# Side-chain substitutions in a minibinder against a Deinococcus DUF6174 protein

The site on this DUF6174 domain-containing protein from Deinococcus posed a mixed chemical problem. A binder had to cover nonpolar side chains and glycine backbone, much of it in loops, while also accommodating charged residues.

Target sequence: MRPDFTALKAQLTRACAQWNARRPASYTYDLRQIAAPVLFPETRVTVVGGRVTRTDLLPGQQGDPNPLAAQTIDARFDELFQTLQRQSRAACPDVQVSFDPALGYPTRVYSGMGDGGIADGFGEWSIRNFTPLK

Starting 64-residue minibinder: QVDDVRVDGKLIGIPDLERLSTEQLREAYREIKRIARDEYGDEQDYSVQAWLALIEIQLRRNAR

Co-folded model of the target and the binder:
Amino acid sequence: MRPDFTALKAQLTRACAQWNARRPASYTYDLRQIAAPVLFPETRVTVVGGRVTRTDLLPGQQGDPNPLAAQTIDARFDELFQTLQRQSRAACPDVQVSFDPALGYPTRVYSGMGDGGIADGFGEWSIRNFTPLK
Amino acid sequence: QVDDVRVDGKLIGIPDLERLSTEQLREAYREIKRIARDEYGDEQDYSVQAWLALIEIQLRRNAR
């Protein structure tokens, strides 16, 4: 029932090393994010030279671009390390992670309340359409 | 999960954000930051992040 945090941390460390070895300086990706019960509009993030330069709503999305989307993949790795650390100390941890097999960047992160939760709250974000820019 | 957010002494929820003034939204933002610091120890909790994002969205809308 409890996640194997030793294995998760090793997996994250390997993925981060893979990303650091292969990362493009510039790229786009599309973020989908849920912070239940809120579903943020899908947002395209543009990174140029290691810095977020714009965020845009994907076609067919309404509202405002998700402000939480404005992060580099490097920043998302930092956030994910913190999430695993917090979850490892939780009474009822609930965390799932997946990584791109070629570049190592996180493709999906799910985190629950961690408190043995009466509330059915959770956070989840995923990345698709990762596109290097040259 | 973030709860017990107060602005001008009144308990508010996420649906109330669209009715707040810019000044009230800034107070809500500070209150979320305080809750994150004092109750969670960091700002990475998903509910903290959701509140901050929604307040930022509303601040941008009010600036129009």

All structures and effects on binding reported here came from computation, not experiment. Each mutant was made from, and compared with, the best design so far, called the parent. Substitutions always refer to binder residues.

## Q49F/I57K

In the binder's third helix, Q49 lay against target L68, and I57 against target D64 and P67. The mutant scored below the parent and was dropped. It could not be placed reliably on the target, so no contacts explained the loss.

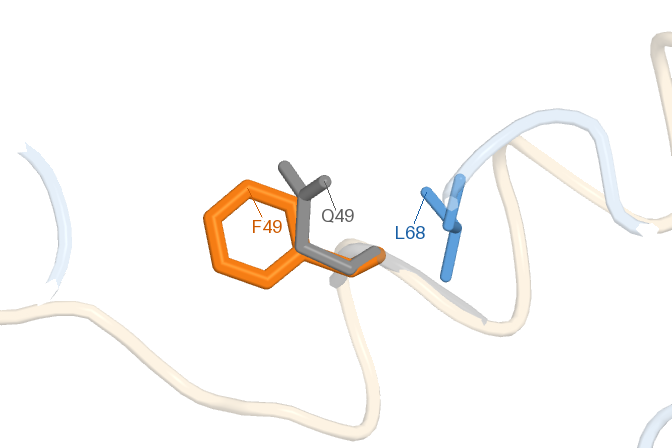
Q49F laid onto the parent's pose near target L68, with the old side chain gray, the new one orange and the target blue. The close-ups each come from a single predicted structure, whose polar contacts are dashed; only those that persist from model to model count as bonds in the text.

## E43D/A50L

Binder E43, in the loop before the third helix, had no steady partner, while A50 on that helix only grazed target A35 and F40. This mutant was predicted to bind more tightly and became the parent.

D43 also stayed free, but L50 packed against target A35, V38 and F40. Binder D45 gained a salt bridge to target R86, and binder A53 lost contact with target P67. Better coverage of the nonpolar patch by leucine was the likeliest cause, although neither substitution was tested alone.

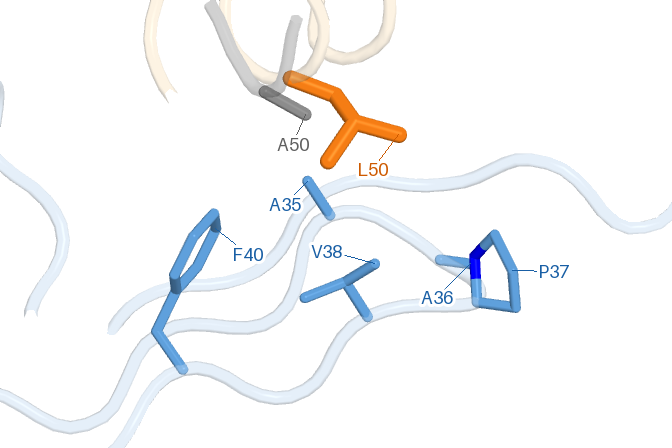
A50L beside target A35, V38 and F40.

## D42E/D45L/R61E

All three original residues formed salt bridges: loop residues D42 and D45 with target R86, and helical R61 with target D64. The mutant was expected to be a far weaker binder. No dependable pose emerged, but removing one acid near target R86 and placing another near target D64 plausibly spoiled the charge pairing.

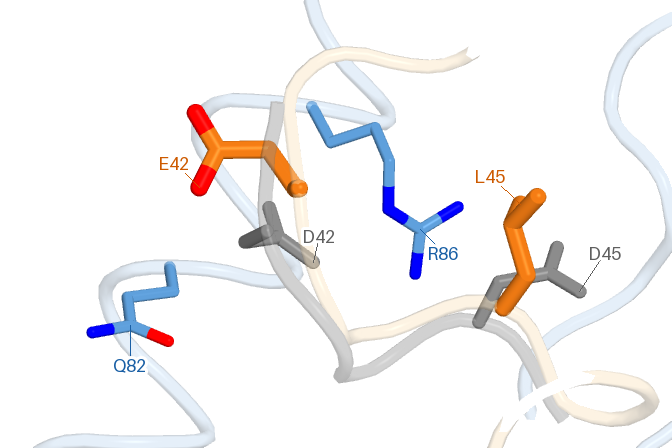
D42E/D45L overlaid on the parent's pose by target Q82 and R86.

## Q44V/L50M/I57L/R61E

Loop residue Q44 touched target E79 and Q82, L50 covered the nonpolar patch, and I57 and R61 both met target D64. By the model, the mutant was much less likely to bind. Its placement was uncertain, and the repeated charge reversal at binder position 61 was only one possible cause.

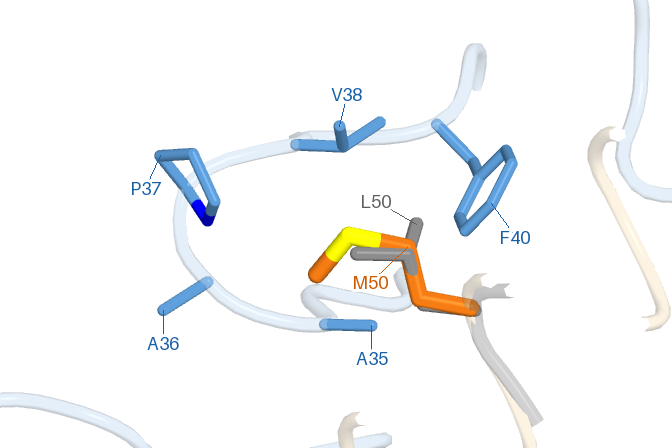
L50M in the parent's pose, with target A35, V38 and F40.

## Q44M/D45S/A53L/I57K

Q44 and D45 engaged the target helix bearing E79, Q82 and R86. A53 sat against target F40 and L68, and I57 against target D64 and P67. The substitutions were predicted to destabilize the complex severely. Without a reliable structure, crowding at binder position 53 and loss of the D45 salt bridge remained conjectures.

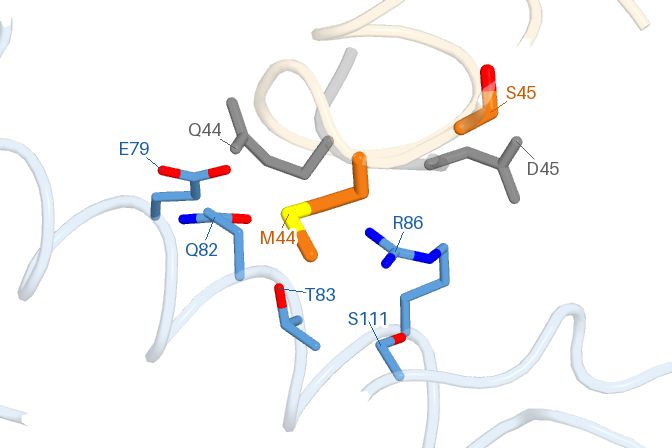
Q44M/D45S near target E79, Q82 and R86.

## D42F/D45E/Y46N/E56L

D42 and D45 paired with target R86. On the third helix, Y46 rested on target A35, M113 and G121 to G123, and E56 on target P67. The mutant scored above the parent and replaced it.

N46 hydrogen-bonded to target R86 and S111 and to the backbone of S111, G112 and G121. L56 covered target P67 and L68. Both salt bridges disappeared, leaving E45 resting on target R86 and F42 brushing target Q82. Target F40 exchanged contact with binder L50 for I57. The new hydrogen bonds and nonpolar packing may together have outweighed the losses.

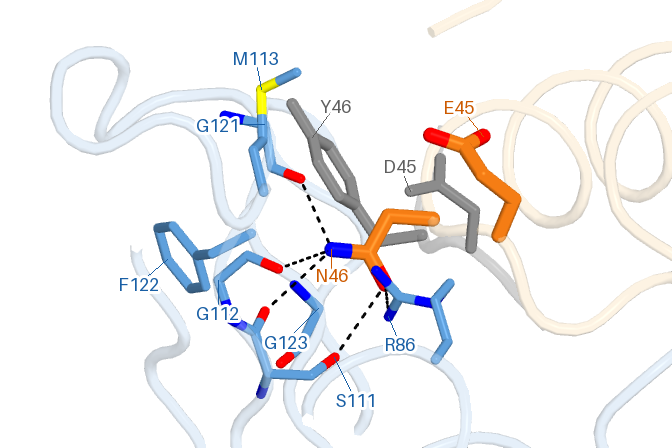
Y46N/D45E among target R86, S111, G112, G121 and F122.

## N46R/L52E/R64F

N46 held the hydrogen-bond network, L52 skimmed target L68, and the binder's terminal R64 paired with target D64. Much weaker binding was predicted, and the parent was kept. The model found no convincing arrangement; arginine may have been too long to reproduce the bonds of asparagine.

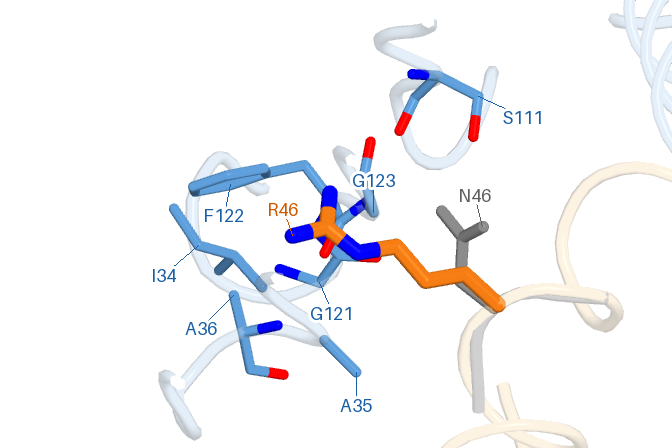
N46R superposed on the parent's pose near target S111, G121 and F122.

## Q44N/N46Y/A53G

Q44 contacted target E79, Q82 and R86, N46 bonded to target S111 and nearby residues, and A53 touched target F40. The mutant was expected to be a weaker binder and was set aside.

N44 hydrogen-bonded to target E79, while Y46 traded the polar network for packing on target A35, M113, G121 and F122 and a bond to the A36 backbone. G53 scarcely reached target V38 and F40. Glycine may have cost both packing and helix stability.

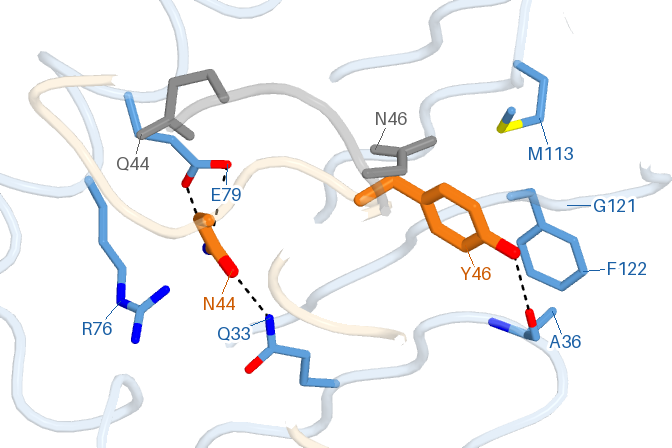
N46Y/Q44N with target A36, E79, M113 and F122.

## E45D/L50A

E45 leaned on target R86, and L50 on target A35 and V38. Reverting both was predicted to destabilize the complex. The shorter side chains hardly reached those partners, and binder I57 lost contact with target F40. Side-chain reach therefore seemed to matter, consistent with the earlier mutant carrying A50L.

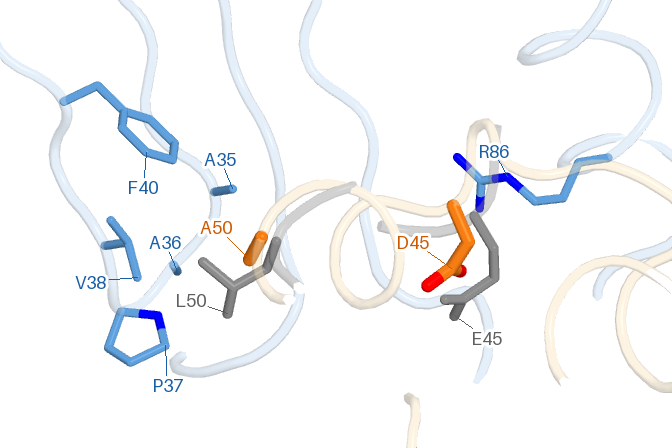
L50A/E45D facing target A35, V38 and R86.

## F42D/Q44N/N46Y

F42 made only glancing contact with target Q82, Q44 lay along the same target helix, and N46 held its polar network. The mutant was predicted to bind more tightly and was carried forward.

D42 restored the salt bridge to target R86, N44 hydrogen-bonded to target Q82 and the E79 backbone, and Y46 covered target A35, M113 and G121 to G123. Binder R64 lost its salt bridge. Because Q44N/N46Y had scored below the same parent when combined with A53G, the difference presumably lay in regaining D42, keeping A53, or both.

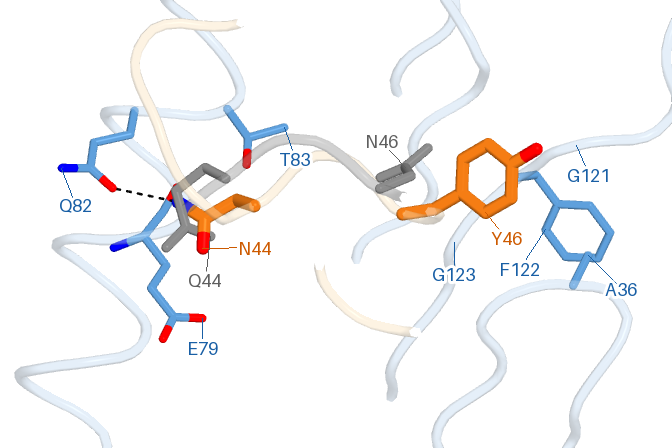
N46Y/Q44N beside target E79, Q82, G121 and F122.

## L50I/L56I/R61V

L50 contacted target A35 and V38, L56 covered target P67 and L68, and R61 paired with target D64. The mutant scored far below the new parent and had no trustworthy pose. Three β-branched residues could have weakened the helix, and valine could not form the salt bridge.

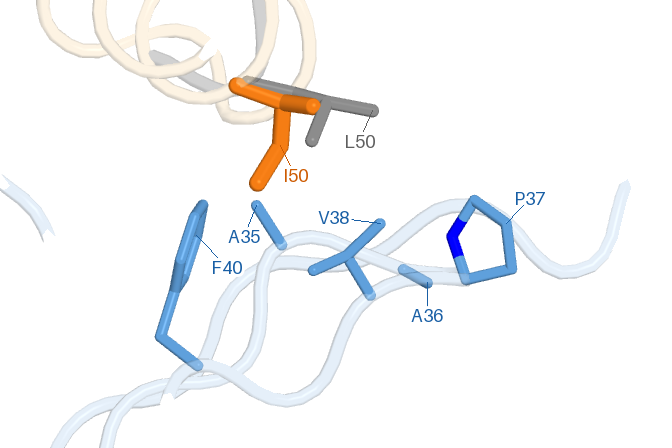
L50I laid onto the parent's pose by target A35, V38 and F40.

## L52S/R61L

L52 lightly touched target L68, whereas R61 supplied the positive charge opposite target D64. By the model, binding became far less likely. The geometry was unresolved, though the result fitted the poor showing of every earlier mutant lacking R61.

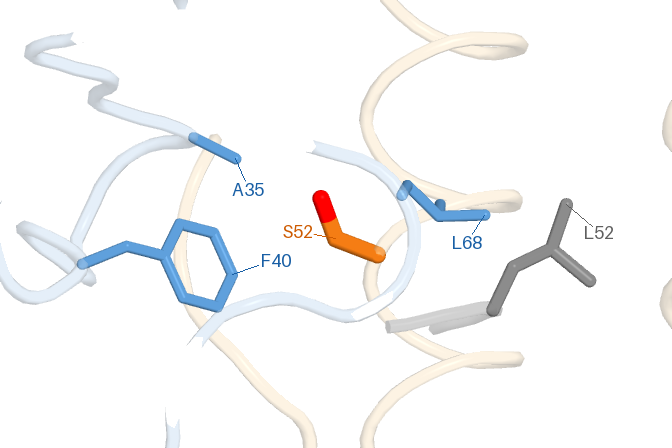
L52S in the parent's pose, with target A35, F40 and L68.

## I57L/R60A

Late in the third helix, I57 packed against target D64 and P67, and R60 grazed target P65 and P67. The mutant was expected to be a much weaker binder. It lacked a reliable pose, and the parent's contacts did not explain so large an effect.

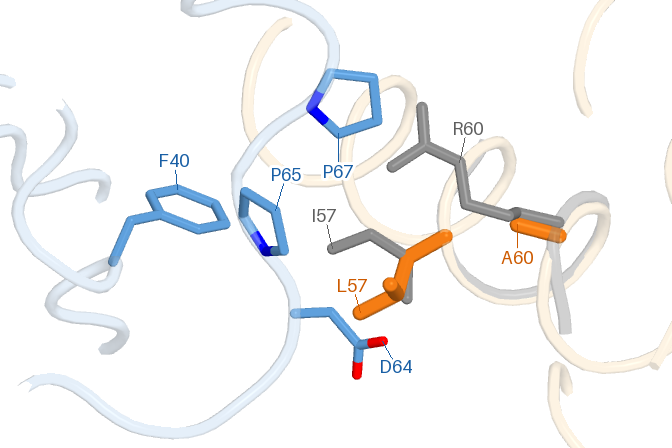
I57L/R60A overlaid on the parent's pose near target D64, P65 and P67.

## N44E/Y46H/Q49F/L56T

N44 bonded to target E79 and Q82, and Y46 covered the surface around target F122. Q49 brushed target Q33 and L68, and L56 lay on target P67 and L68. A large destabilization was predicted, with no well-defined complex. Glutamate may have repelled target E79, while histidine and threonine offered less nonpolar surface.

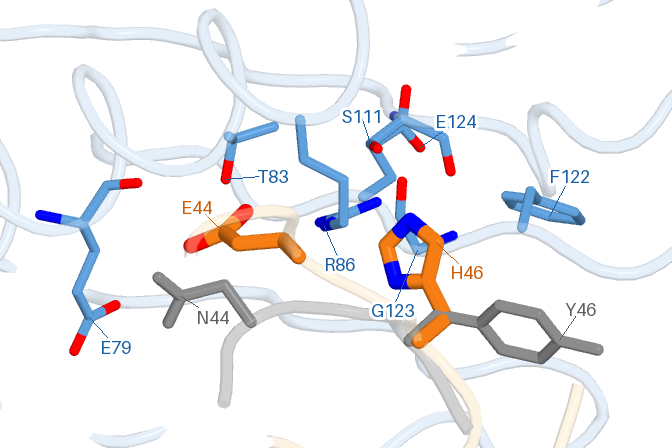
Y46H/N44E superposed on the parent's pose by target E79, R86 and F122.

## Q1F/Y46N/L50M

The binder's first residue, Q1, touched target M113, as did Y46, while L50 met target A35 and V38. This mutant scored below the parent.

F1 packed on target M113 and G121. N46 bonded to target S111 and the G121 backbone, but lacked its earlier bonds to R86 and G112, and M50 retained only target V38. A sparser network and the loss of packing on target A35 may have outweighed the gains, which included a restored salt bridge from binder R64.

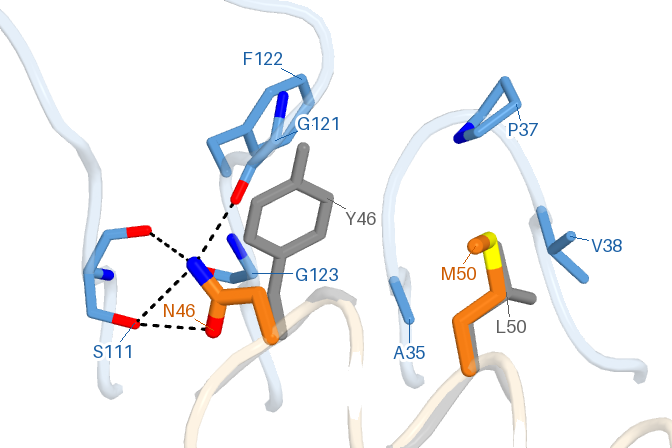
Y46N/L50M among target A35, V38, S111 and G121.

## N44F/E45S/Y46E/R60A

N44 and E45 engaged the target helix, Y46 lay over target G121 to G123, and R60 skimmed target P65 and P67. The mutant was predicted to bind far more weakly and could not be positioned with confidence. Phenylalanine could not supply the side-chain hydrogen bonds of N44, and burying a charge at binder position 46 was probably costly.

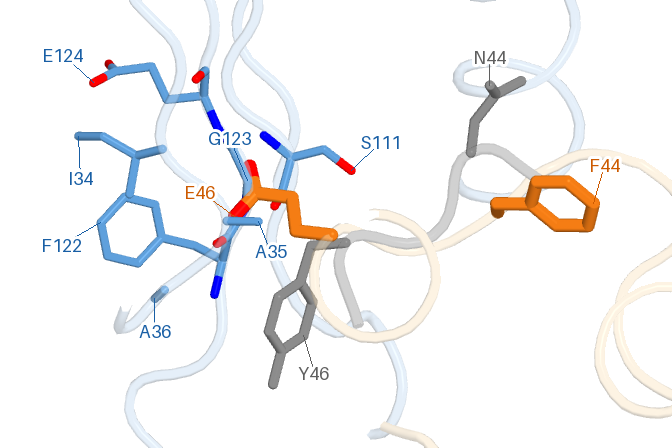
Y46E/N44F in the parent's pose near target A35, F122 and E124.

## A53W/L56M/R60W

A53 sat against target F40, L56 against target P67 and L68, and R60 at the fringe of target P65 and P67. The mutant scored far below the parent. No credible pose was obtained; tryptophan may have been too large for the space that alanine occupied.

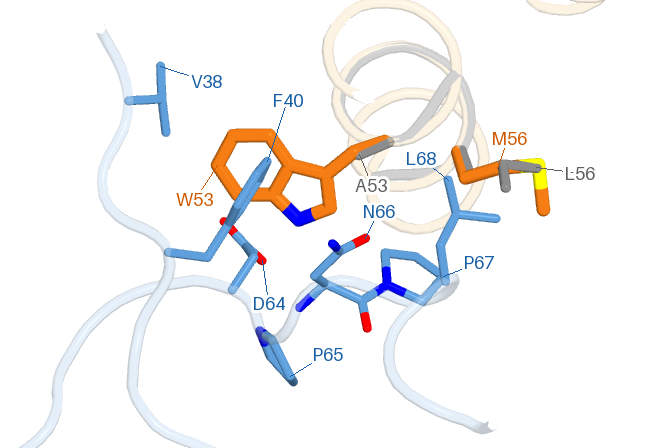
A53W/L56M laid onto the parent's pose by target F40, P67 and L68.

## E43D/Q44N/D45E/A50L/E56L

The best design was the mutant produced by F42D/Q44N/N46Y, which differed from the start by E43D/Q44N/D45E/A50L/E56L. It scored far above the starting design, and its interface was predicted with confidence.

Final sequence: QVDDVRVDGKLIGIPDLERLSTEQLREAYREIKRIARDEYGDDNEYSVQLWLALILIQLRRNAR

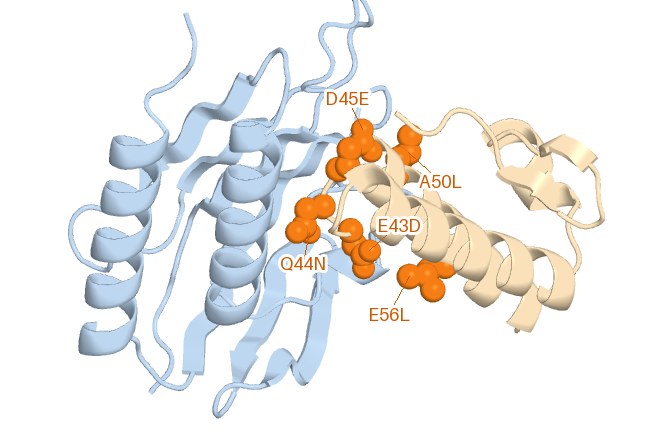
The final complex, with the target pale blue, the binder pale orange and side chains that differ from the start as orange spheres.

The predictions favored a polar binder loop against the target helix: an acid at position 42 for target R86, a short amide at 44 for target E79 and Q82, and glutamate at 45 reaching target R86. Position 46 accepted either tyrosine, packing around target M113 and F122, or asparagine, bonding to target backbone. The best design carried tyrosine.

Along the third helix, the model favored leucine at 50 for target A35 and V38, alanine at 53 against target F40, leucine at 56 and isoleucine at 57 around target P67, and arginine at 61 opposite target D64.

The predictions disfavored mutants with a charge at binder position 46, phenylalanine at 49, polar residues at 52, glycine or bulk at 53, or any tested replacement of L50, I57, R60 or R61. Because every mutant combined substitutions, these preferences remained inferences from combinations.